# Editing a nanobody against a putative anti-sigma factor antagonist

The target is a putative anti-sigma factor antagonist from Ilumatobacter.

Target sequence: MREPSGQLDLEIVVRGEIGHPRAELRVAGEFDRLQVGRFDKAATALSEAIEQLTVDLSRTTIIDSAALGSLVRLRHALDRRGCTLRVVVATPFQETVLRVSGLFDFLGVEVGDRP

Starting nanobody, numbered sequentially along the chain: QVQLQESGGGLVQAGGSLRLSCVASGRTISTYAMVWFRQAPGKERKFVAAIFDSRTDYAESVKGRFTISRDNAKNTVHLQMNSLKPEDTAVYYCHSAHFREELEYWGKGTQVTVSS

The predicted pose of the binder on its target:
């Protein structure tokens, strides 16, 4: 098993109209079992204050089963608060991962513009 | 290195059937996700069907009409296309991905044309 050689970069952008706050959590690099803790912390902090969270995976290079588990946990947490989840992918590799995992529809995945 | 070669495209009347094949060479594809994408004239390349291990997935527009399958002994992936519609007209591309090694490959495409 290969040790991770990259870093997870997280960028938070908060947007929305007054009374309808939304946030984007932009993920770049390796989203794997070594990095899910950082992702979970950021997503949890955002989910308590917004009505829509977009997780933008368009710049990720690795998405493993731990990362998928993190996204599933996030979807359940947001559902309990009435916060909508969107997940954005751009590359065929990213789209394939979400589709063969069986999570494409469950996570509300959208295919965006290529990076 | 993996090289992918599609075949089986052609001209068919609406309601007809075609079977696409994608033969891989260079490496065994049994541990790869194998995917079909298609690109209609003037449009972006879109997902059609995927197979990985025993799991399959399909674009909503083709569910119930298309079937993806893999023959590991022949290192080949197939797309059985039934009840074809003019909207299925596109170049069909075979795509392979190995998630652990972040390797992906594309075929050169095969044309499918469905006439009304």
């Amino acid at each position: 098993m290969r040790e991770p050689s990259g870093q997870l970069d997280l960028e938070i952008v908060v947007r929305g109209e007054i009374g309808h706050p939304r946030a984007e959590l932009r993920v770049a690099g390796e989203f794997d079992r070594l990095q899910v803790g950082r992702f979970d912390k950021a997503a949890t902090a955002l989910s308590e204050a917004i009505e829509q969270l977009t997780v933008d995976l368009s710049r990720t290079t690795i998405i493993d089963s731990a990362a998928l588990g993190s996204l599933v946990r996030l979807r359940h947490a947001l559902d309990r608060r009435g916060c909508t989840l969107r997940v954005v992918v751009a590359t065929p590799f990213q789209e394939t991962v979400l589709r063969v995992s069986g999570l494409f529809d469950f996570l509300g995945v959208e295919v965006g513009d290529r990076p | 290195q993996v090289q992918l070669q599609e075949s089986g495209g052609g001209l068919v009347q609406a309601g007809g059937s075609l079977r696409l094949s994608c033969v891989a060479s260079g490496r065994t594809i049994s541990t790869y996700a194998m995917v079909w994408f298609r690109q209609a004239p003037g449009k972006e390349r879109k997902f059609v069907a995927a197979i990985f291990d025993s799991r399959t997935d399909y674009a909503e527009s083709v569910k119930g009409r298309f079937t993806i399958s893999r023959d590991n002994a022949k290192n080949t992936v197939h797309l059985q296309m039934n009840s074809l519609k003019p909207e299925d007209t596109a170049v069909y591309y075979c795509h392979s991905a190995h998630f652990r090694e972040e390797l992906e490959y594309w075929g050169k495409g095969t044309q499918v044309t469905v006439s009304s």

Every structure and binding effect here is a computer prediction, not a measurement.

## Mutant 1: Y58N/R100A

Binder Y58, in CDR2, grazes target R99, while binder R100, in CDR3, has no steady partner. With Y58N/R100A, the binder's predicted hold on the target loosens. No reliable pose emerges, and such sparse contacts do not explain the loss. The starting design remains the incumbent.

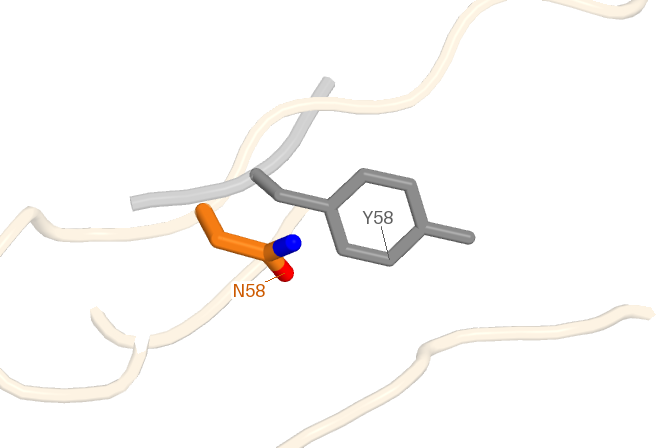
Y58N, with no target residue near enough to draw; close-ups show old side chains in gray, new ones in orange and target residues in blue. The close-ups each come from a single predicted structure, whose polar contacts are dashed; the discussion ignores those that don't recur across predictions.

## Mutant 2: E102V

Binder E102, in CDR3, rests against I62 in a target loop. Set against the incumbent, E102V shows superior predicted binding. Valine keeps I62 and adds target F93, which binder E104 now also meets. This greasy patch probably suits a nonpolar side chain better than a carboxylate. The edit is carried forward.

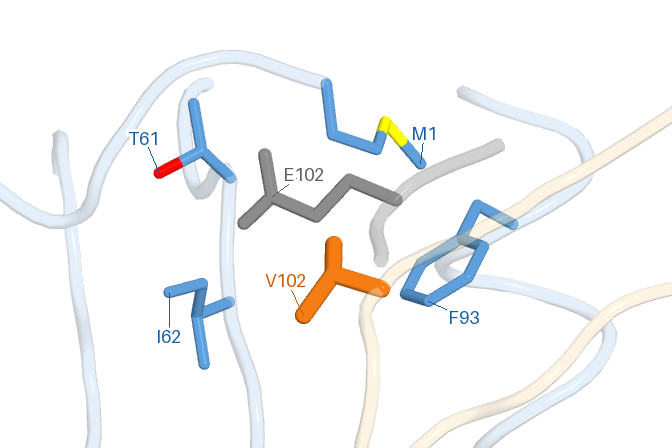
E102V with target T61, I62 and F93.

## Mutant 3: E104Y

Binder E104, in CDR3, lies against target F93. E104Y greatly weakens predicted affinity. The model finds no convincing pose, so an aromatic neighbour is apparently no guarantee that a ring will fit. Glutamate stays.

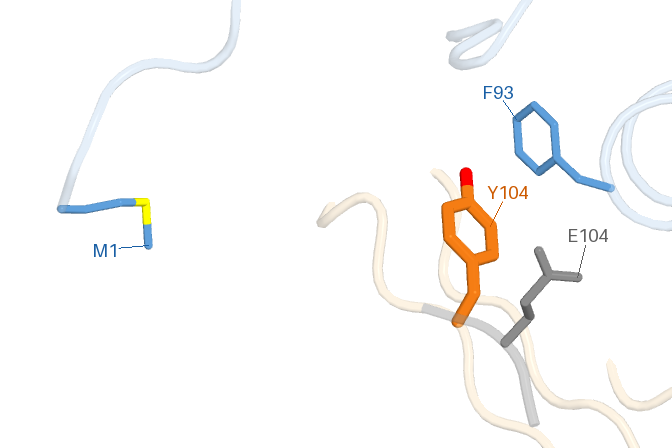
E104Y with target M1 and F93.

## Mutant 4: H95D

Binder H95, at the base of CDR3, brushes target P92, F93 and T96. The H95D variant's modelled grip is far looser than before. Its placement is uncertain, but burying a charge against this largely nonpolar helical surface would probably be costly. The edit is dropped.

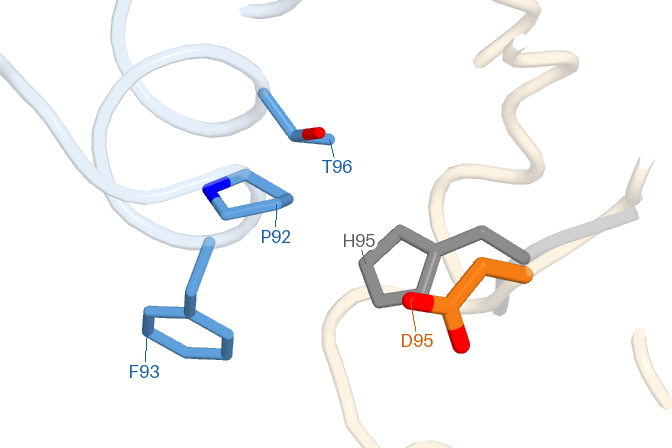
H95D, overlaid on the earlier pose, with target P92, F93 and T96.

## Mutant 5: R55F

Binder R55, in CDR2, hydrogen-bonds to the backbone of target V100. Predicted affinity for R55F goes down sharply, and no dependable pose remains. A rigid hydrophobic ring may be ill suited to the exposed backbone near the helix end. Arginine stays.

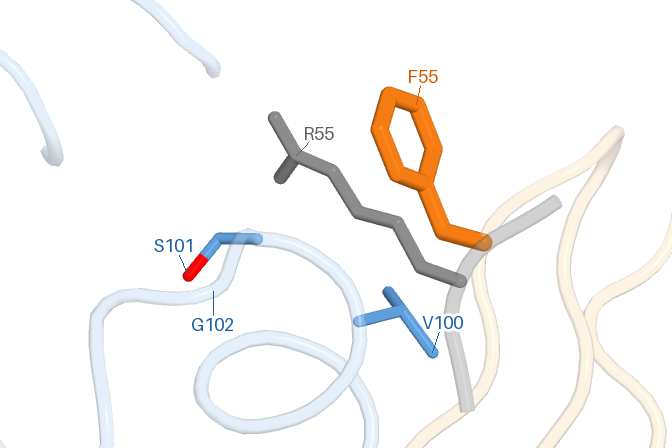
R55F with target V100, S101 and G102.

## Mutant 6: V35H

Binder V35, by CDR1, sits against T96 on the target helix. What V35H does to computed binding is weaken it severely. The complex cannot be modelled with confidence; the larger, polar imidazole probably crowds a spot that valine fits. The incumbent stands.

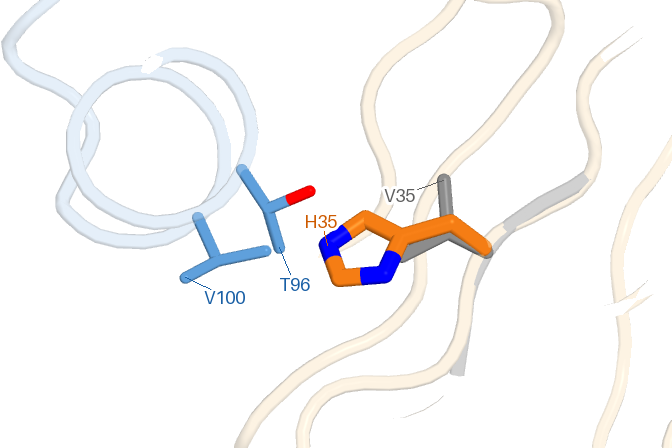
V35H, overlaid on the earlier pose, with target T96 and V100.

## Mutant 7: A50T

Binder A50, in CDR2, only just reaches target V100. With A50T, the predicted hold tightens. Threonine makes proper contact with that valine, likely filling a gap the lone methyl left open. The incumbent now carries A50T/E102V.

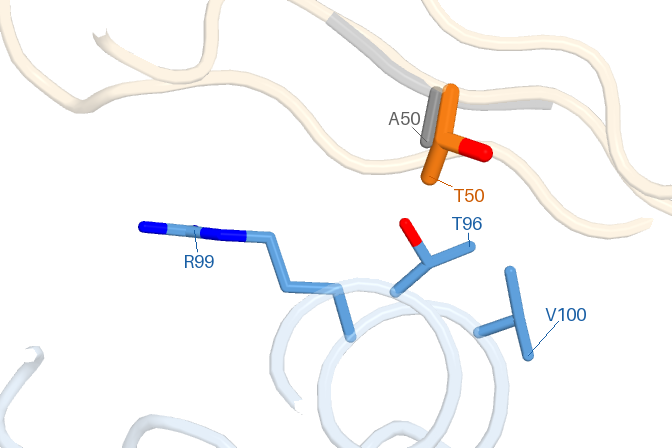
A50T with target T96, R99 and V100.

## Mutant 8: H95V/H98F

Both binder histidines are in CDR3: H95 skims target P92, F93 and T96, and H98 skims F93. Against the incumbent, H95V/H98F shows far inferior predicted binding. With no trustworthy pose and two edits at once, the cause is unclear, though added hydrophobicity is evidently not enough. Neither edit is kept.

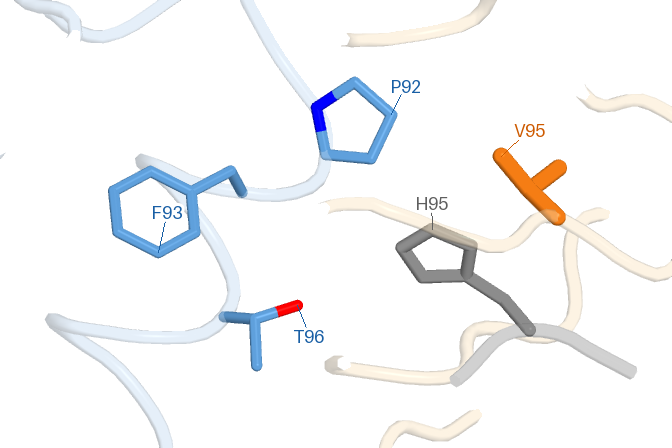
H95V with target P92, F93 and T96.

## Mutant 9: V102I

Binder V102 nestles against target I62 and F93. V102I leaves predicted affinity essentially as is. Isoleucine touches the same two residues, so its extra carbon seems to add little. Valine is retained.

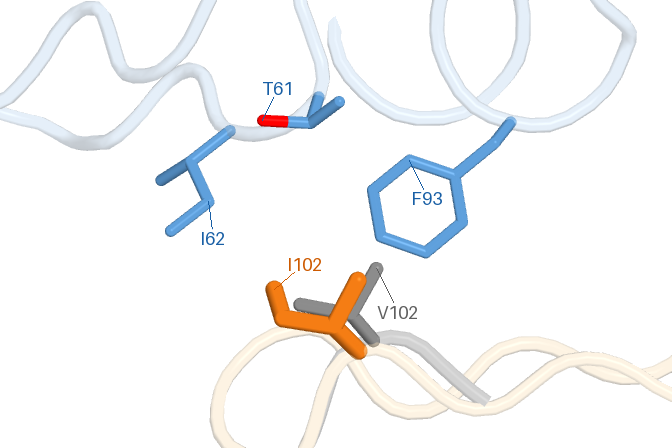
V102I with target T61, I62 and F93.

## Mutant 10: H98L

Binder H98 makes only glancing contact with target F93. The H98L variant's predicted grip is looser than before. Leucine's contact is just as marginal, so the interface offers no explanation; histidine may help shape CDR3. It stays.

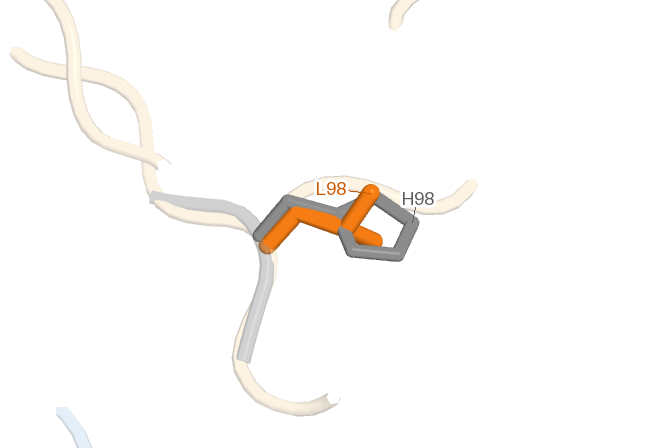
H98L, with no target residue near enough to draw.

## Mutant 11: D57T/F99Y

Binder D57, in CDR2, forms a salt bridge with target R99, and binder F99, in CDR3, lies across target F93, T96, V97 and V100. Predicted affinity for D57T/F99Y falls steeply, leaving no credible pose. A hydroxyl could be unwelcome in that mostly hydrophobic site, but its effect cannot be separated from the loss of the aspartate. Both edits are dropped.

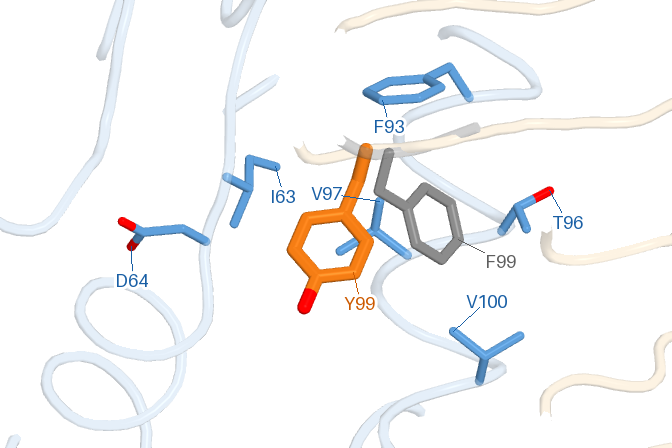
F99Y with target F93, T96, V97 and V100.

## Mutant 12: A97S/V102S

In the binder's CDR3, A97 contacts target F93, and V102 contacts target I62 and F93. What A97S/V102S does to modelled binding is weaken it. S97 merely grazes F93, S102 does likewise with target T61, I62 and F93, and binder E104 loses its contact with F93. Small polar groups probably cover this patch poorly, though their separate contributions are unknown. The incumbent stands.

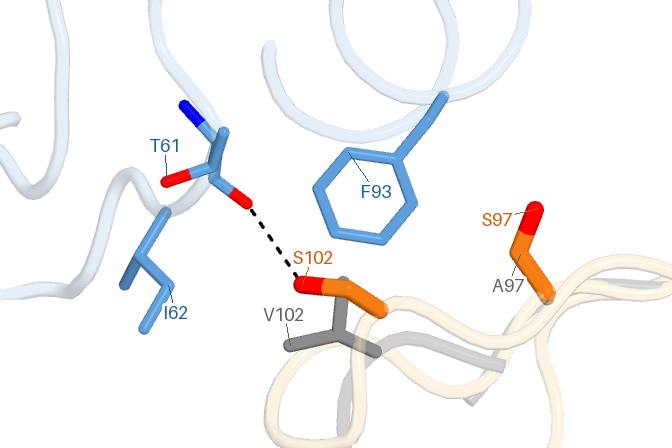
A97S/V102S with target T61, I62 and F93.

## Mutant 13: F52I/D57Y

In the binder's CDR2, F52 leans on target V100 and D57 pairs with target R99. With F52I/D57Y, the predicted hold loosens greatly, and the docking becomes uncertain. Isoleucine may cover the valine less well, or tyrosine may fit badly at 57. Neither edit is kept.

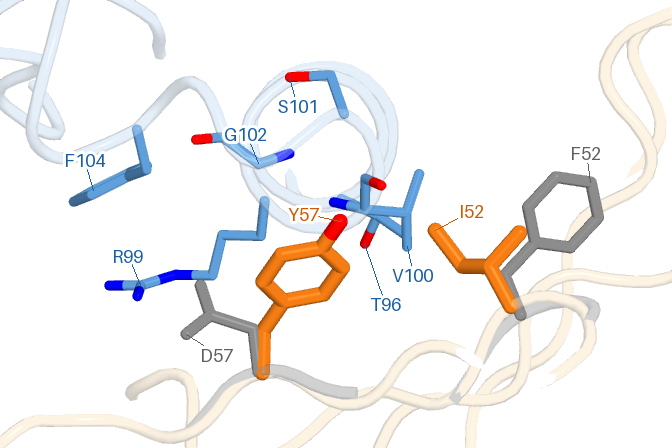
F52I/D57Y, overlaid on the earlier pose, with target R99, V100 and G102.

## Mutant 14: R55L

Binder R55 still donates its hydrogen bond to the target V100 backbone. Compared with the incumbent, R55L shows far inferior computed binding and no settled pose. As with phenylalanine, a sizeable, wholly nonpolar group seems a poor match for this polar edge. Arginine stays.

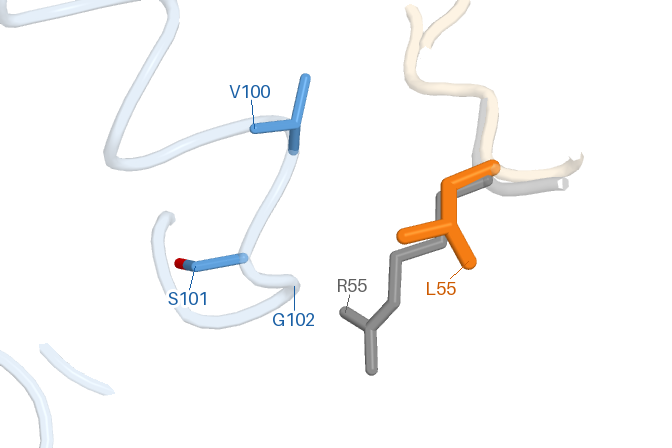
R55L with target V100, S101 and G102.

## Mutant 15: E104L

Binder E104 flanks target F93. E104L weakens predicted affinity drastically, with no reliable pose. Since leucine fares as badly as tyrosine, glutamate's charge or an influence on CDR3 shape may matter, though its one contact does not show how. The edit is dropped.

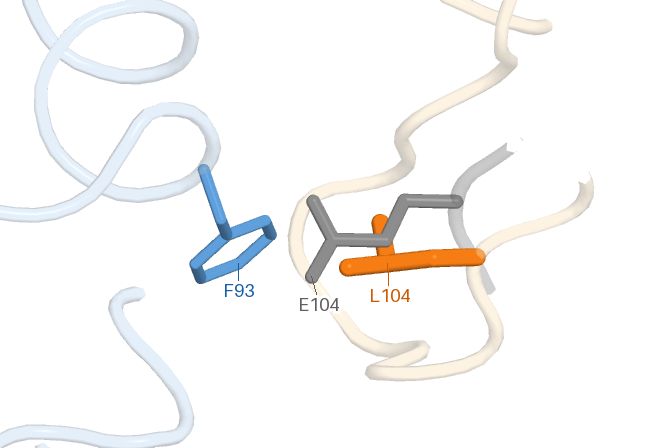
E104L with target F93.

## Mutant 16: D57R/H95F

Binder D57 has its salt bridge to target R99, and binder H95 lightly touches target P92, F93 and T96. The D57R/H95F variant's predicted grip is tighter than before.

R57 hydrogen-bonds to the backbone of target R99 and reaches target G102, while F95 settles onto target P92 and F93. Binder F47 loses target E95, and binder E104 slips away from target F93. Arginine plausibly suits the free carbonyls at a helix end, and phenylalanine the proline and aromatic rings. Neither edit can be credited alone, but the salt bridge is dispensable in this combination. Both join the incumbent.

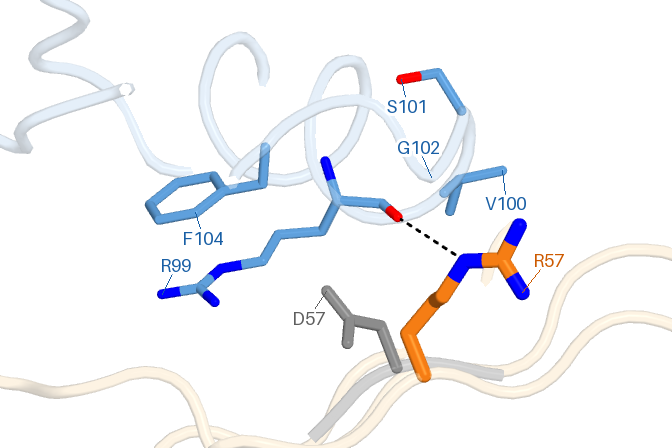
D57R with target R99, V100, S101 and G102.

## Mutant 17: R55T

Binder R55, now alongside R57, retains its bond to the target V100 backbone. Predicted affinity for R55T stays about the same. Threonine gives up the bond and hardly reaches V100, so that bond is not essential here. A small polar residue may be tolerated where larger hydrophobes were not, or R57, absent from those mutants, may compensate. The incumbent keeps R55.

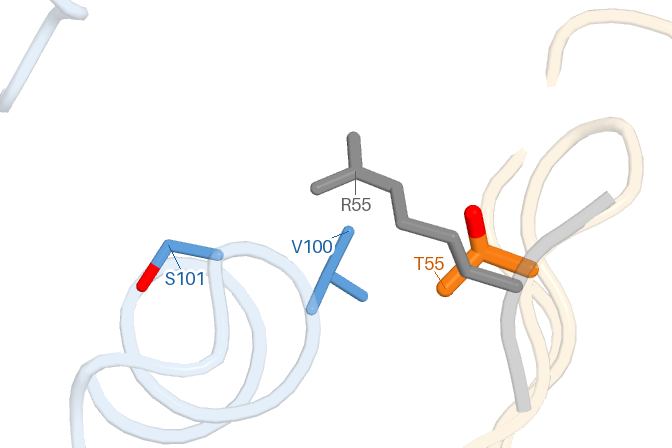
R55T with target V100 and S101.

## Mutant 18: T50L

Binder T50 abuts target V100. What T50L does to predicted binding is leave it much as is. Leucine touches target R99 as well as V100, binder R57 gains a hydrogen bond to the V100 backbone but loses target G102, and binder E104 returns to target F93. Threonine apparently fills the gap well enough already, and it stays.

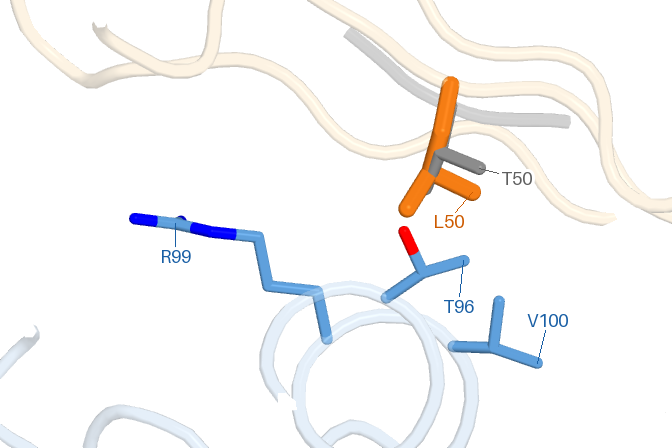
T50L with target T96, R99 and V100.

## Mutant 19: F99L/E104F

Binder F99 spans target F93, T96, V97 and V100, while binder E104 now only brushes F93. With F99L/E104F, the predicted hold loosens markedly, and no convincing pose is found. Leucine may underfill the site, but the earlier losses at 104 suggest E104F could suffice to explain the result. Neither edit is kept.

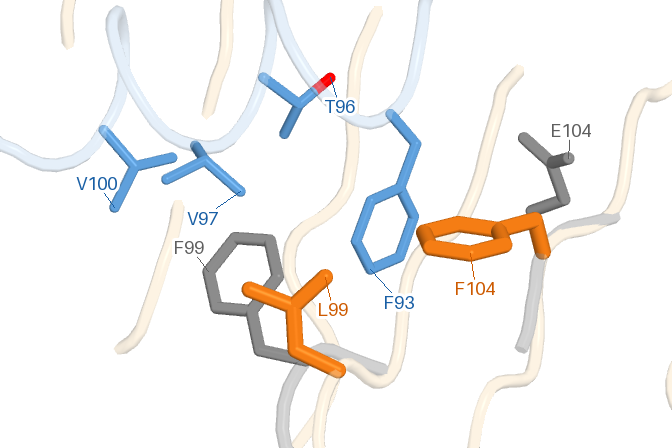
F99L/E104F, overlaid on the earlier pose, with target F93, T96, V97 and V100.

## What the target wants from a binder

The best design is mutant 16, which carries A50T/D57R/H95F/E102V. It has a confidently modelled interface and is predicted to bind far better than the start.

Final sequence: QVQLQESGGGLVQAGGSLRLSCVASGRTISTYAMVWFRQAPGKERKFVATIFDSRTRYAESVKGRFTISRDNAKNTVHLQMNSLKPEDTAVYYCFSAHFREVLEYWGKGTQVTVSS

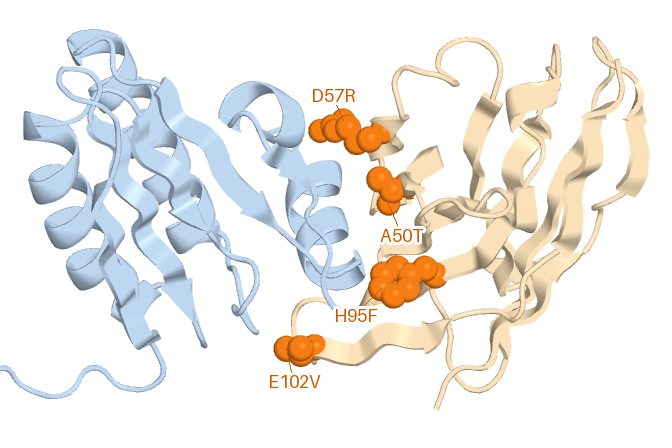
The final complex, with the target pale blue, the binder pale orange and side chains changed from the start as orange spheres.

The predictions favor close, mostly nonpolar cover of the target's helical stretch from P92 to V100. Binder F37, W106 and F95 gather around target P92. Binder F95, A97 and valine or isoleucine at 102 surround target F93, with 102 also reaching target I62. Binder F99 spans the helix face, a compact V35 meets target T96, and F52 with threonine or leucine at 50 covers target V100.

At the helix end they favor polar binder residues: arginine at 57, tested only with F95, bonding to the target backbone, and arginine or, in that background, threonine at 55.

They disfavor aspartate at binder 95, histidine at 35, paired serines at 97 and 102, and large hydrophobes at 55 or 104. Binder H98 and E104 are best left alone despite their light contacts, and so is F99, although it was only ever changed alongside another residue.